# Nanobody variants against a PIN domain-containing protein

The target is a PIN domain-containing protein from Actinomycetes.

Target sequence: MGDRRRGRRPDGRTGPAARRASRRSSATSALTLQRRLVLDAGALIDIETTPRGETFRSCVKAFDDGYRPYLPTVVLAHVYRDRARQHPLRMVRRLCTLLPFTEQTADDVGRLLARSRTSDVVDAAVIVAAIEHNAAVLTSDPKDLAKIVSAAEYPVRLLTV

Starting nanobody, numbered sequentially along the chain: EVQLVESGGGLVQPGGSLRLSCAASGFSIDFAILSWVRQAPGKGLEWIGRIKLSGTKDYNPSLKSLVTISRDNSKNTLYLQMNSLRAEDTATYYCAREFEYNGYAVGIWGQGTTVTVSS

Co-folded model of the target and the binder:
Amino acid sequence: MGDRRRGRRPDGRTGPAARRASRRSSATSALTLQRRLVLDAGALIDIETTPRGETFRSCVKAFDDGYRPYLPTVVLAHVYRDRARQHPLRMVRRLCTLLPFTEQTADDVGRLLARSRTSDVVDAAVIVAAIEHNAAVLTSDPKDLAKIVSAAEYPVRLLTV
Amino acid sequence: EVQLVESGGGLVQPGGSLRLSCAASGFSIDFAILSWVRQAPGKGLEWIGRIKLSGTKDYNPSLKSLVTISRDNSKNTLYLQMNSLRAEDTATYYCAREFEYNGYAVGIWGQGTTVTVSS
């Protein structure tokens, strides 16, 4: 994310006007209000299977607003196989900030897996990225991430695609 | 319940140094974005800086040479070291836990600790 280290005001600014103005936006989904996004494997699979769907459009919207979606490279490794049908994934990855799986990430992921008593490195890396970049997660199945999020004790927002 | 309690404020002479503490409870600072903000009397809020889950730190460019943010995960505590203090650093200092809400970054924060820089 890192978009100019926007000053974080402690006044707890909410978007109640945005909530109220968004009765149609609520029907459109919370995705239209979310700018910092991390993509999990399910989000990439959805883009592959529904190339001009809401998930893809949310990524384009974020990019156009100056907020490139975050894509952990371990998620890319999990899903991408360089197949013809994956052209939509090649398109969306050019819109993303790729997050490498570094030694620091491995340490953070390992601690989170231990705390959550789970073993899915890719899912934990997504949650670590979401916390690190103060971002919501685009996911096809928030239940798969719920145990990890609960263990982090941090309010990671999960947006279902 | 999530709680942040600042301490370490007080009276300090110009040119002096001070370390503020922010004790967290109800969550682990290991997996959080934590920040410091201050408010001088009669002024608006001024962001000082933050520390991310990875340990990466971002600072307000105008304060970067005067402050250092650190944390001690074993004590679940965030710190703000301030050096070369001047009268204009007189303020109430708050720590906050940042999270995303409706496209805005917001914080849950404590009651603050007051620093007075005066001869």

All structures and binding effects described here are computed predictions, not experimental measurements.

## 1. L53Y

Problem: What happens when L53Y puts a tyrosine in the binder's CDR2?

Solution: Predicted affinity falls sharply. Binder L53 rests against target D108, V128 and I131 and makes a backbone hydrogen bond with target E132, all on helices. The variant cannot be placed reliably, perhaps because a rigid ring fits this site poorly. The starting design remains the running best.

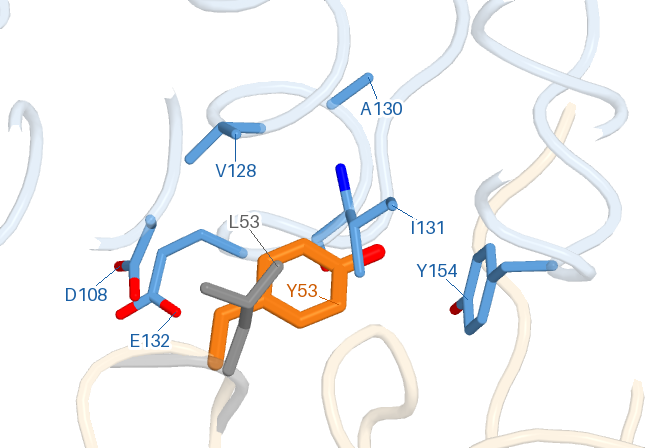
L53Y laid onto the earlier pose, with the old side chain gray, the new one orange, and target D108, V128, I131 and E132 among the residues in blue. Throughout, dashed lines are the polar contacts of just the one model drawn; some don't hold up in repeat predictions, and the text doesn't count them.

## 2. L53F and F99A

Problem: How does the binder fare with L53F in CDR2 and F99A in CDR3?

Solution: Predicted affinity falls, and neither mutation is kept. No dependable pose emerges. Position 53 again receives a ring, while alanine removes the ring that binder F99 lays against target Y154 and P155. Either change could be responsible.

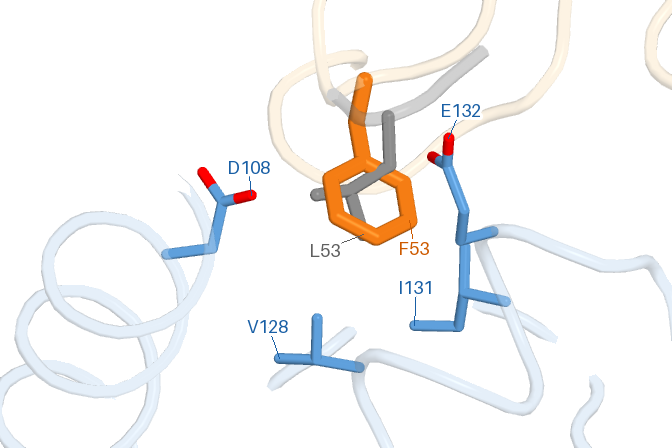
L53F laid onto the earlier pose, beside target D108, V128, I131 and E132.

## 3. F27M

Problem: F27M exchanges an aromatic ring in CDR1 for a flexible chain. What follows?

Solution: Predicted affinity rises, making this variant the running best. Both side chains only graze target E153, so the local contact does not explain the gain. The binder shifts, however, bringing its R97 against target P155 and its Y101 against target R157, which suggests an indirect benefit through CDR3.

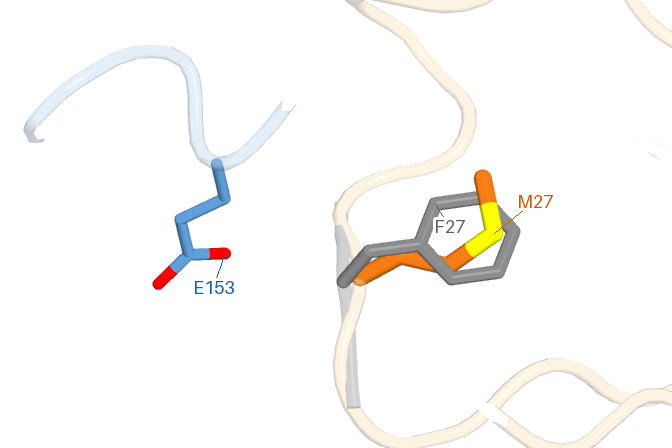
F27M near target E153, with the old binder laid onto the new pose.

## 4. L53M

Problem: What does methionine do in CDR2, as L53M?

Solution: Predicted affinity holds about level, and leucine stays. Binder M53 retains the contacts with target D108 and I131 and the backbone hydrogen bond with E132. It also reaches target V128, although the pose shifts and binder D30 loses its salt bridge to target R115. This site seems to accept a pliable aliphatic chain more readily than a ring.

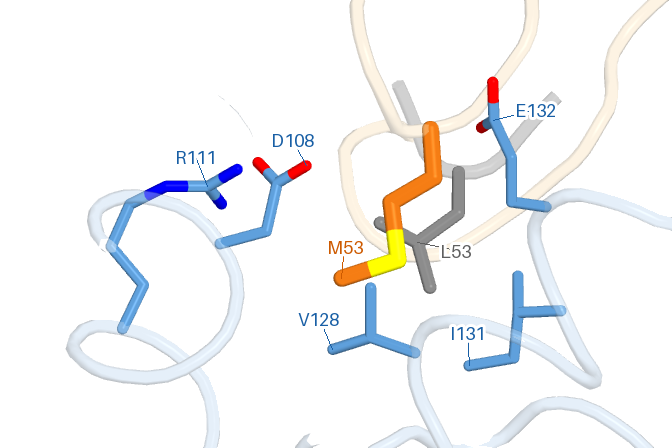
L53M among target D108, R111, V128, I131 and E132.

## 5. I33L, R97K and F99M

Problem: What is the combined effect of I33L in CDR1 with R97K and F99M in CDR3?

Solution: There is a steep fall in predicted affinity. In the running best, which stands, binder I33 meets target N134, while binder R97 and F99 lie against target Y154 and P155. Each mutation preserves charge or hydrophobicity, so shape may matter here, but the variant has no trustworthy pose and no single mutation can be blamed.

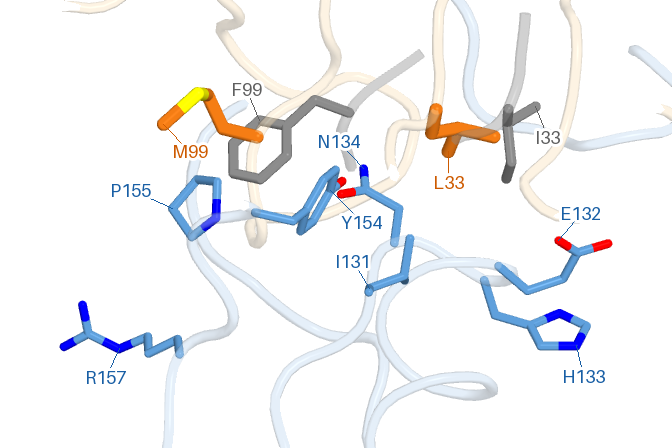
F99M and I33L with target N134, Y154, P155 and R157.

## 6. Y101R

Problem: Y101R brings a positive charge into CDR3. How does the prediction respond?

Solution: Predicted affinity falls, so tyrosine is retained. Binder Y101 hydrogen-bonds to the backbone of target A30 and leans on both A30 and R157. In the shifted pose, arginine merely brushes target N134. The lost contacts probably matter, and a positive charge may be unwelcome near target R157.

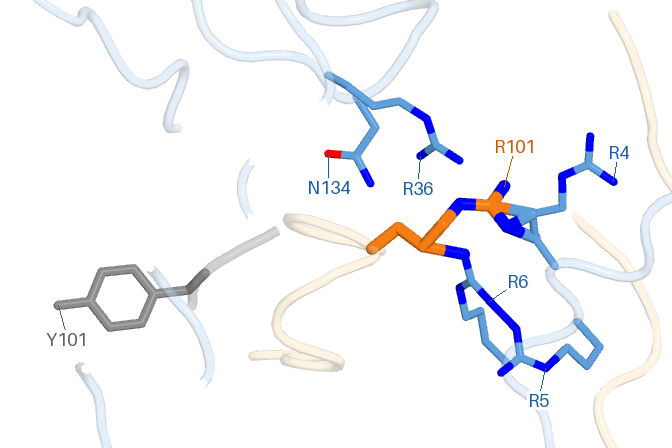
Y101R with target R4, R5, R6, R36 and N134, the old binder laid onto the new pose.

## 7. E98V and Y101V

Problem: What comes of placing two valines in CDR3, through E98V and Y101V?

Solution: Predicted affinity falls a long way, and both are discarded. Binder E98 makes a backbone hydrogen bond with target Y154, which a branched valine might disturb by reshaping the loop. At binder position 101, valine lacks tyrosine's hydroxyl and its reach toward target A30 and R157. Both explanations are tentative, since the variant's placement is uncertain.

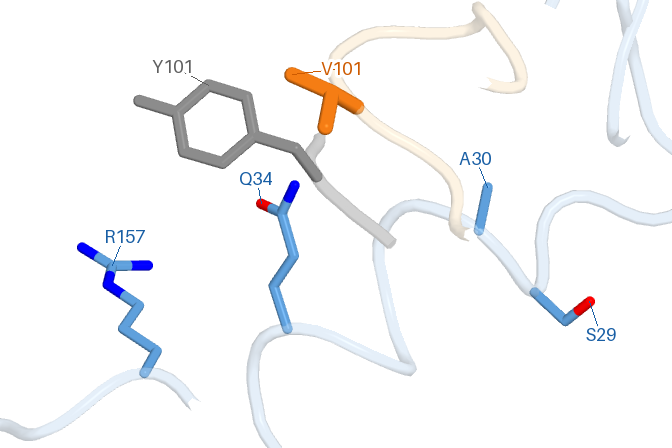
Y101V beside target S29, A30, Q34 and R157.

## 8. D30W and Y101L

Problem: Suppose D30W in CDR1 accompanies Y101L in CDR3. What is the result?

Solution: The pair brings a large fall in predicted affinity and is dropped. Binder D30 forms salt bridges with target R111 and R115, which neutral tryptophan cannot make. Nor can leucine reproduce the tyrosine hydroxyl at binder position 101. The variant has no reliable pose, and the two costs cannot be separated.

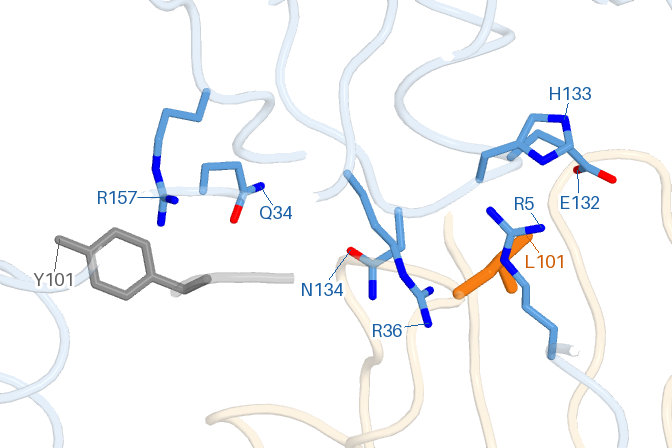
Y101L laid onto the earlier pose, near target Q34, R36, N134 and R157.

## 9. Y59E, F99D and G103A

Problem: How do Y59E in CDR2 and F99D and G103A in CDR3 work out together?

Solution: Predicted affinity falls heavily, leaving the running best unchanged. Binder Y59 has no lasting target contact, and binder G103 only skims target L33 and R35. F99D is a natural suspect because it puts a charge where a ring covers target Y154 and P155. Still, the pose is unresolved, and the other mutations could alter loop shape.

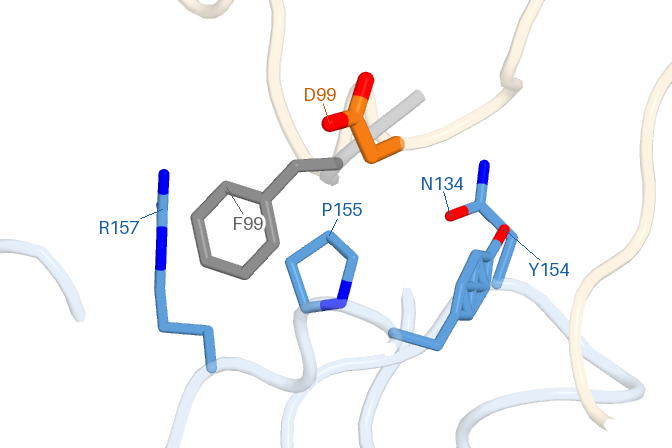
F99D with target N134, Y154, P155 and R157.

## 10. S28N and Y101F

Problem: S28N in CDR1 and Y101F in CDR3 each replace a hydroxyl-bearing residue. What do they change?

Solution: Predicted affinity falls, and neither carries forward. As the pose shifts, binder position 28 trades a hydrogen bond to target R115 for glancing contact with R115, A152 and E153. Binder F101 still meets target R157 but loses both the packing and the hydrogen bond at target A30. The tyrosine hydroxyl may therefore be useful, though this pair does not isolate it.

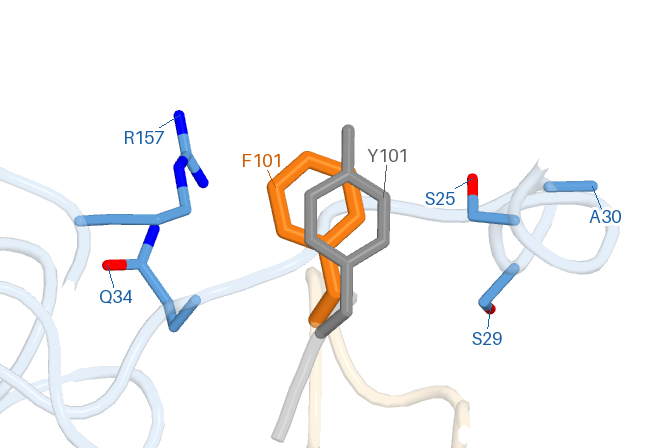
Y101F near target S25, S29, A30, Q34 and R157.

## 11. F31Y, I33E and S54Y

Problem: Where do F31Y and I33E in CDR1, plus S54Y in CDR2, take the design?

Solution: Predicted affinity falls far below the running best, so all three are set aside. Binder F31 nestles against target R111, L112, R115 and I131, binder I33 meets target N134, and binder S54 hydrogen-bonds to target E132 through both backbone and side chain. Added polarity at 31 and 33 or bulk at 54 could disrupt this arrangement, but no credible pose shows which.

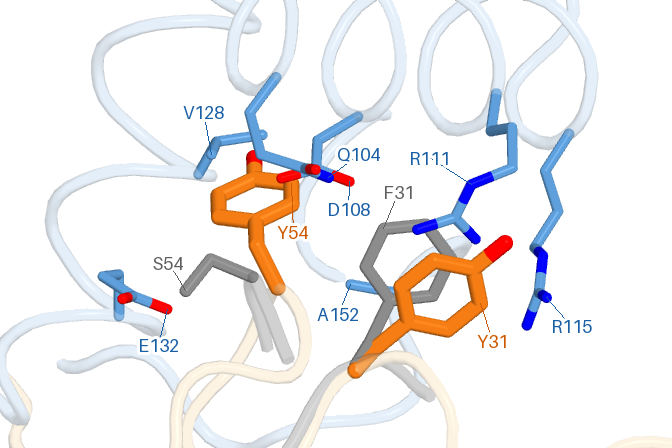
F31Y and S54Y laid onto the earlier pose, with target D108, R111, R115 and E132.

## 12. G103P and Y104G

Problem: What if neighbouring CDR3 residues change through G103P and Y104G?

Solution: A sharp fall in predicted affinity follows, and the running best stands. Contacts explain little: binder G103 lightly touches target L33 and R35, binder Y104 has no steady partner, and the variant's pose is uncertain. Proline restricts a backbone while glycine loosens it, so altered loop shape is a plausible cause.

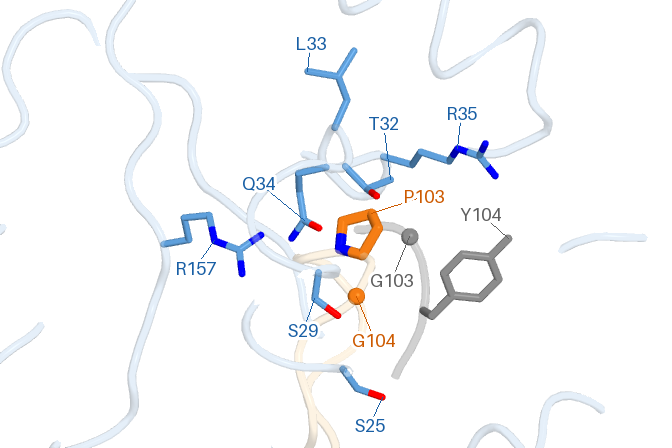
G103P and Y104G laid onto the earlier pose, near target T32, L33, Q34 and R35.

## 13. G107L

Problem: G107L adds a hydrophobic side chain near the end of CDR3. With what effect?

Solution: Predicted affinity falls, and leucine is not adopted. Binder G107 just reaches target T14, whereas L107 settles against target P16. The pose moves and binder Y101 parts from target R157, so the new contact may not repay the wider rearrangement.

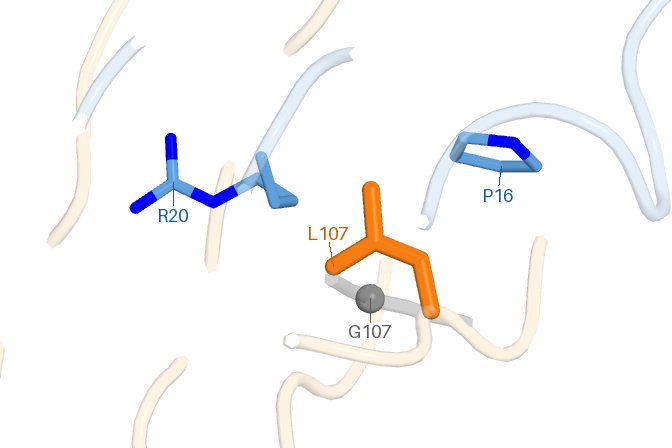
G107L beside target P16 and R20.

## 14. S28F and R50N

Problem: How does a variant with S28F in CDR1 and R50N in CDR2 compare?

Solution: Predicted affinity rises, and both mutations enter the running best. Binder F28 replaces the hydrogen bond to target R115 with packing against R115 and E153. Binder position 50 has no persistent target contact before or after, but losing a positive charge might help against this arginine-rich target. Either mutation could supply the gain, which comes even though a shift separates binder Y101 from target R157.

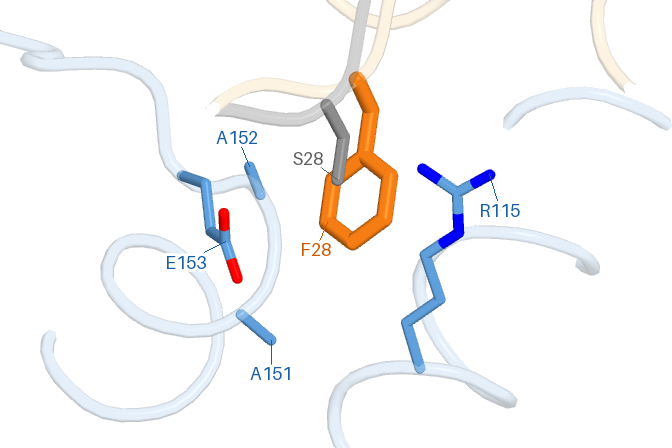
S28F with target R115, A151, A152 and E153.

## 15. F28S, V106F and G107D

Problem: What happens when F28S in CDR1 joins V106F and G107D in CDR3?

Solution: Predicted affinity rises greatly, and this variant becomes the running best. The restored binder S28 hydrogen-bonds to both target R115 and E153. Binder F106 grazes target G7, where valine has no regular contact, and binder position 107 exchanges faint contacts with target R13, A17 and R19 for one with P155. The pose shifts, and binder D30 loses its salt bridge to target R115. These modest changes do not fully explain so large a gain, though the added negative charge may suit the target.

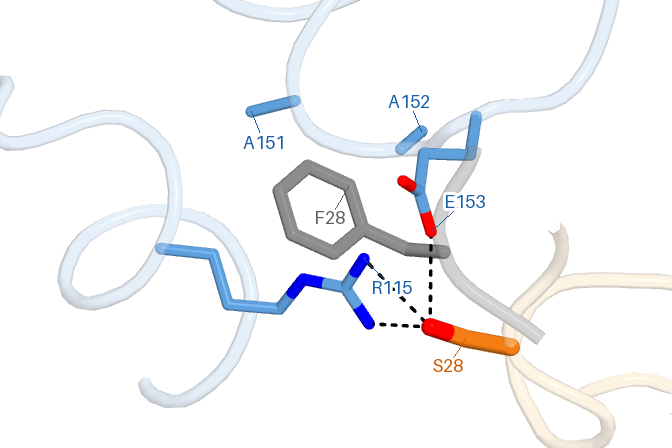
F28S with target R115, A151, A152 and E153.

## 16. E100Q, Y104F and I108D

Problem: What results from combining E100Q, Y104F and I108D in CDR3?

Solution: Predicted affinity falls steeply, and none is kept. Binder E100 has a salt bridge with target R36 and a backbone hydrogen bond with N134, while Q100 only brushes N134. Binder position 104 loses its contact with target R8, and binder position 108 has no stable partner either way. In the shifted pose, binder D30 regains its salt bridge to target R115, but binder R97 leaves target P155. Losing the E100 interactions is a likely contributor, although it is not tested alone.

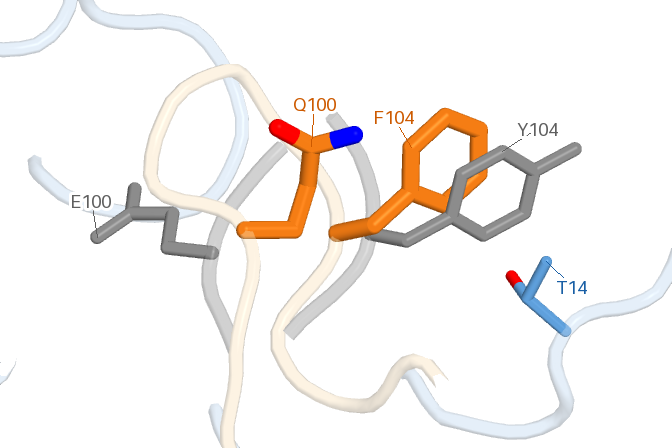
E100Q and Y104F with target T14, the old binder laid onto the new pose.

## What the predictions favor

The overall best is variant 15, whose predicted affinity is far above that of the start and whose interface is modelled with confidence. It carries F27M, R50N, V106F and G107D, with position 28 back at serine.

Final sequence: EVQLVESGGGLVQPGGSLRLSCAASGMSIDFAILSWVRQAPGKGLEWIGNIKLSGTKDYNPSLKSLVTISRDNSKNTLYLQMNSLRAEDTATYYCAREFEYNGYAFDIWGQGTTVTVSS

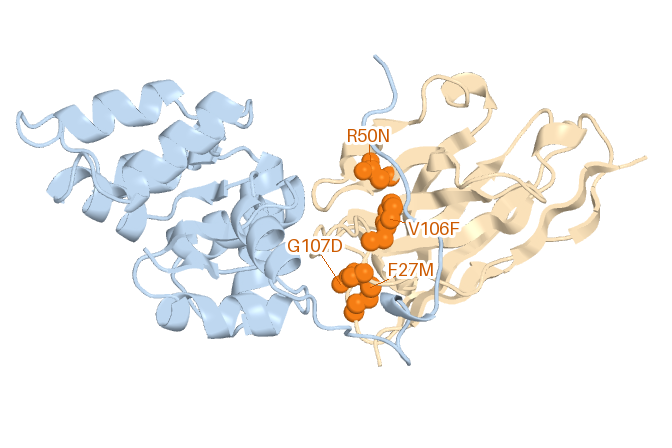
The whole final complex, with the target pale blue, the binder pale orange and the side chains that differ from the start as orange spheres.

Against the target's helices, the predictions favor hydrophobic contacts bordered by small polar residues. Binder F31 lies against target R111, L112 and R115, and leucine or methionine at binder position 53 fits beside target V128 and I131. Around them, binder D30 pairs with target R111, binder S54 bonds to target E132, and binder S28 bonds to target R115 and E153.

Along the target's loops, they favor keeping binder R97 and an aromatic F99 over target Y154 and P155, an acidic E100 opposite target R36, and binder I33 beside target N134. Tyrosine is preferred at binder position 101, where every variant with a replacement loses predicted affinity. Many of these preferences rest on combined mutations and remain inferences.

The predictions discourage rings at binder position 53, arginine at 101, leucine at 107 and the proline and glycine pair at 103 and 104. They favor leaving the central contact residues intact and varying the periphery, where the best design has methionine at 27, asparagine at 50, phenylalanine at 106 and aspartate at 107.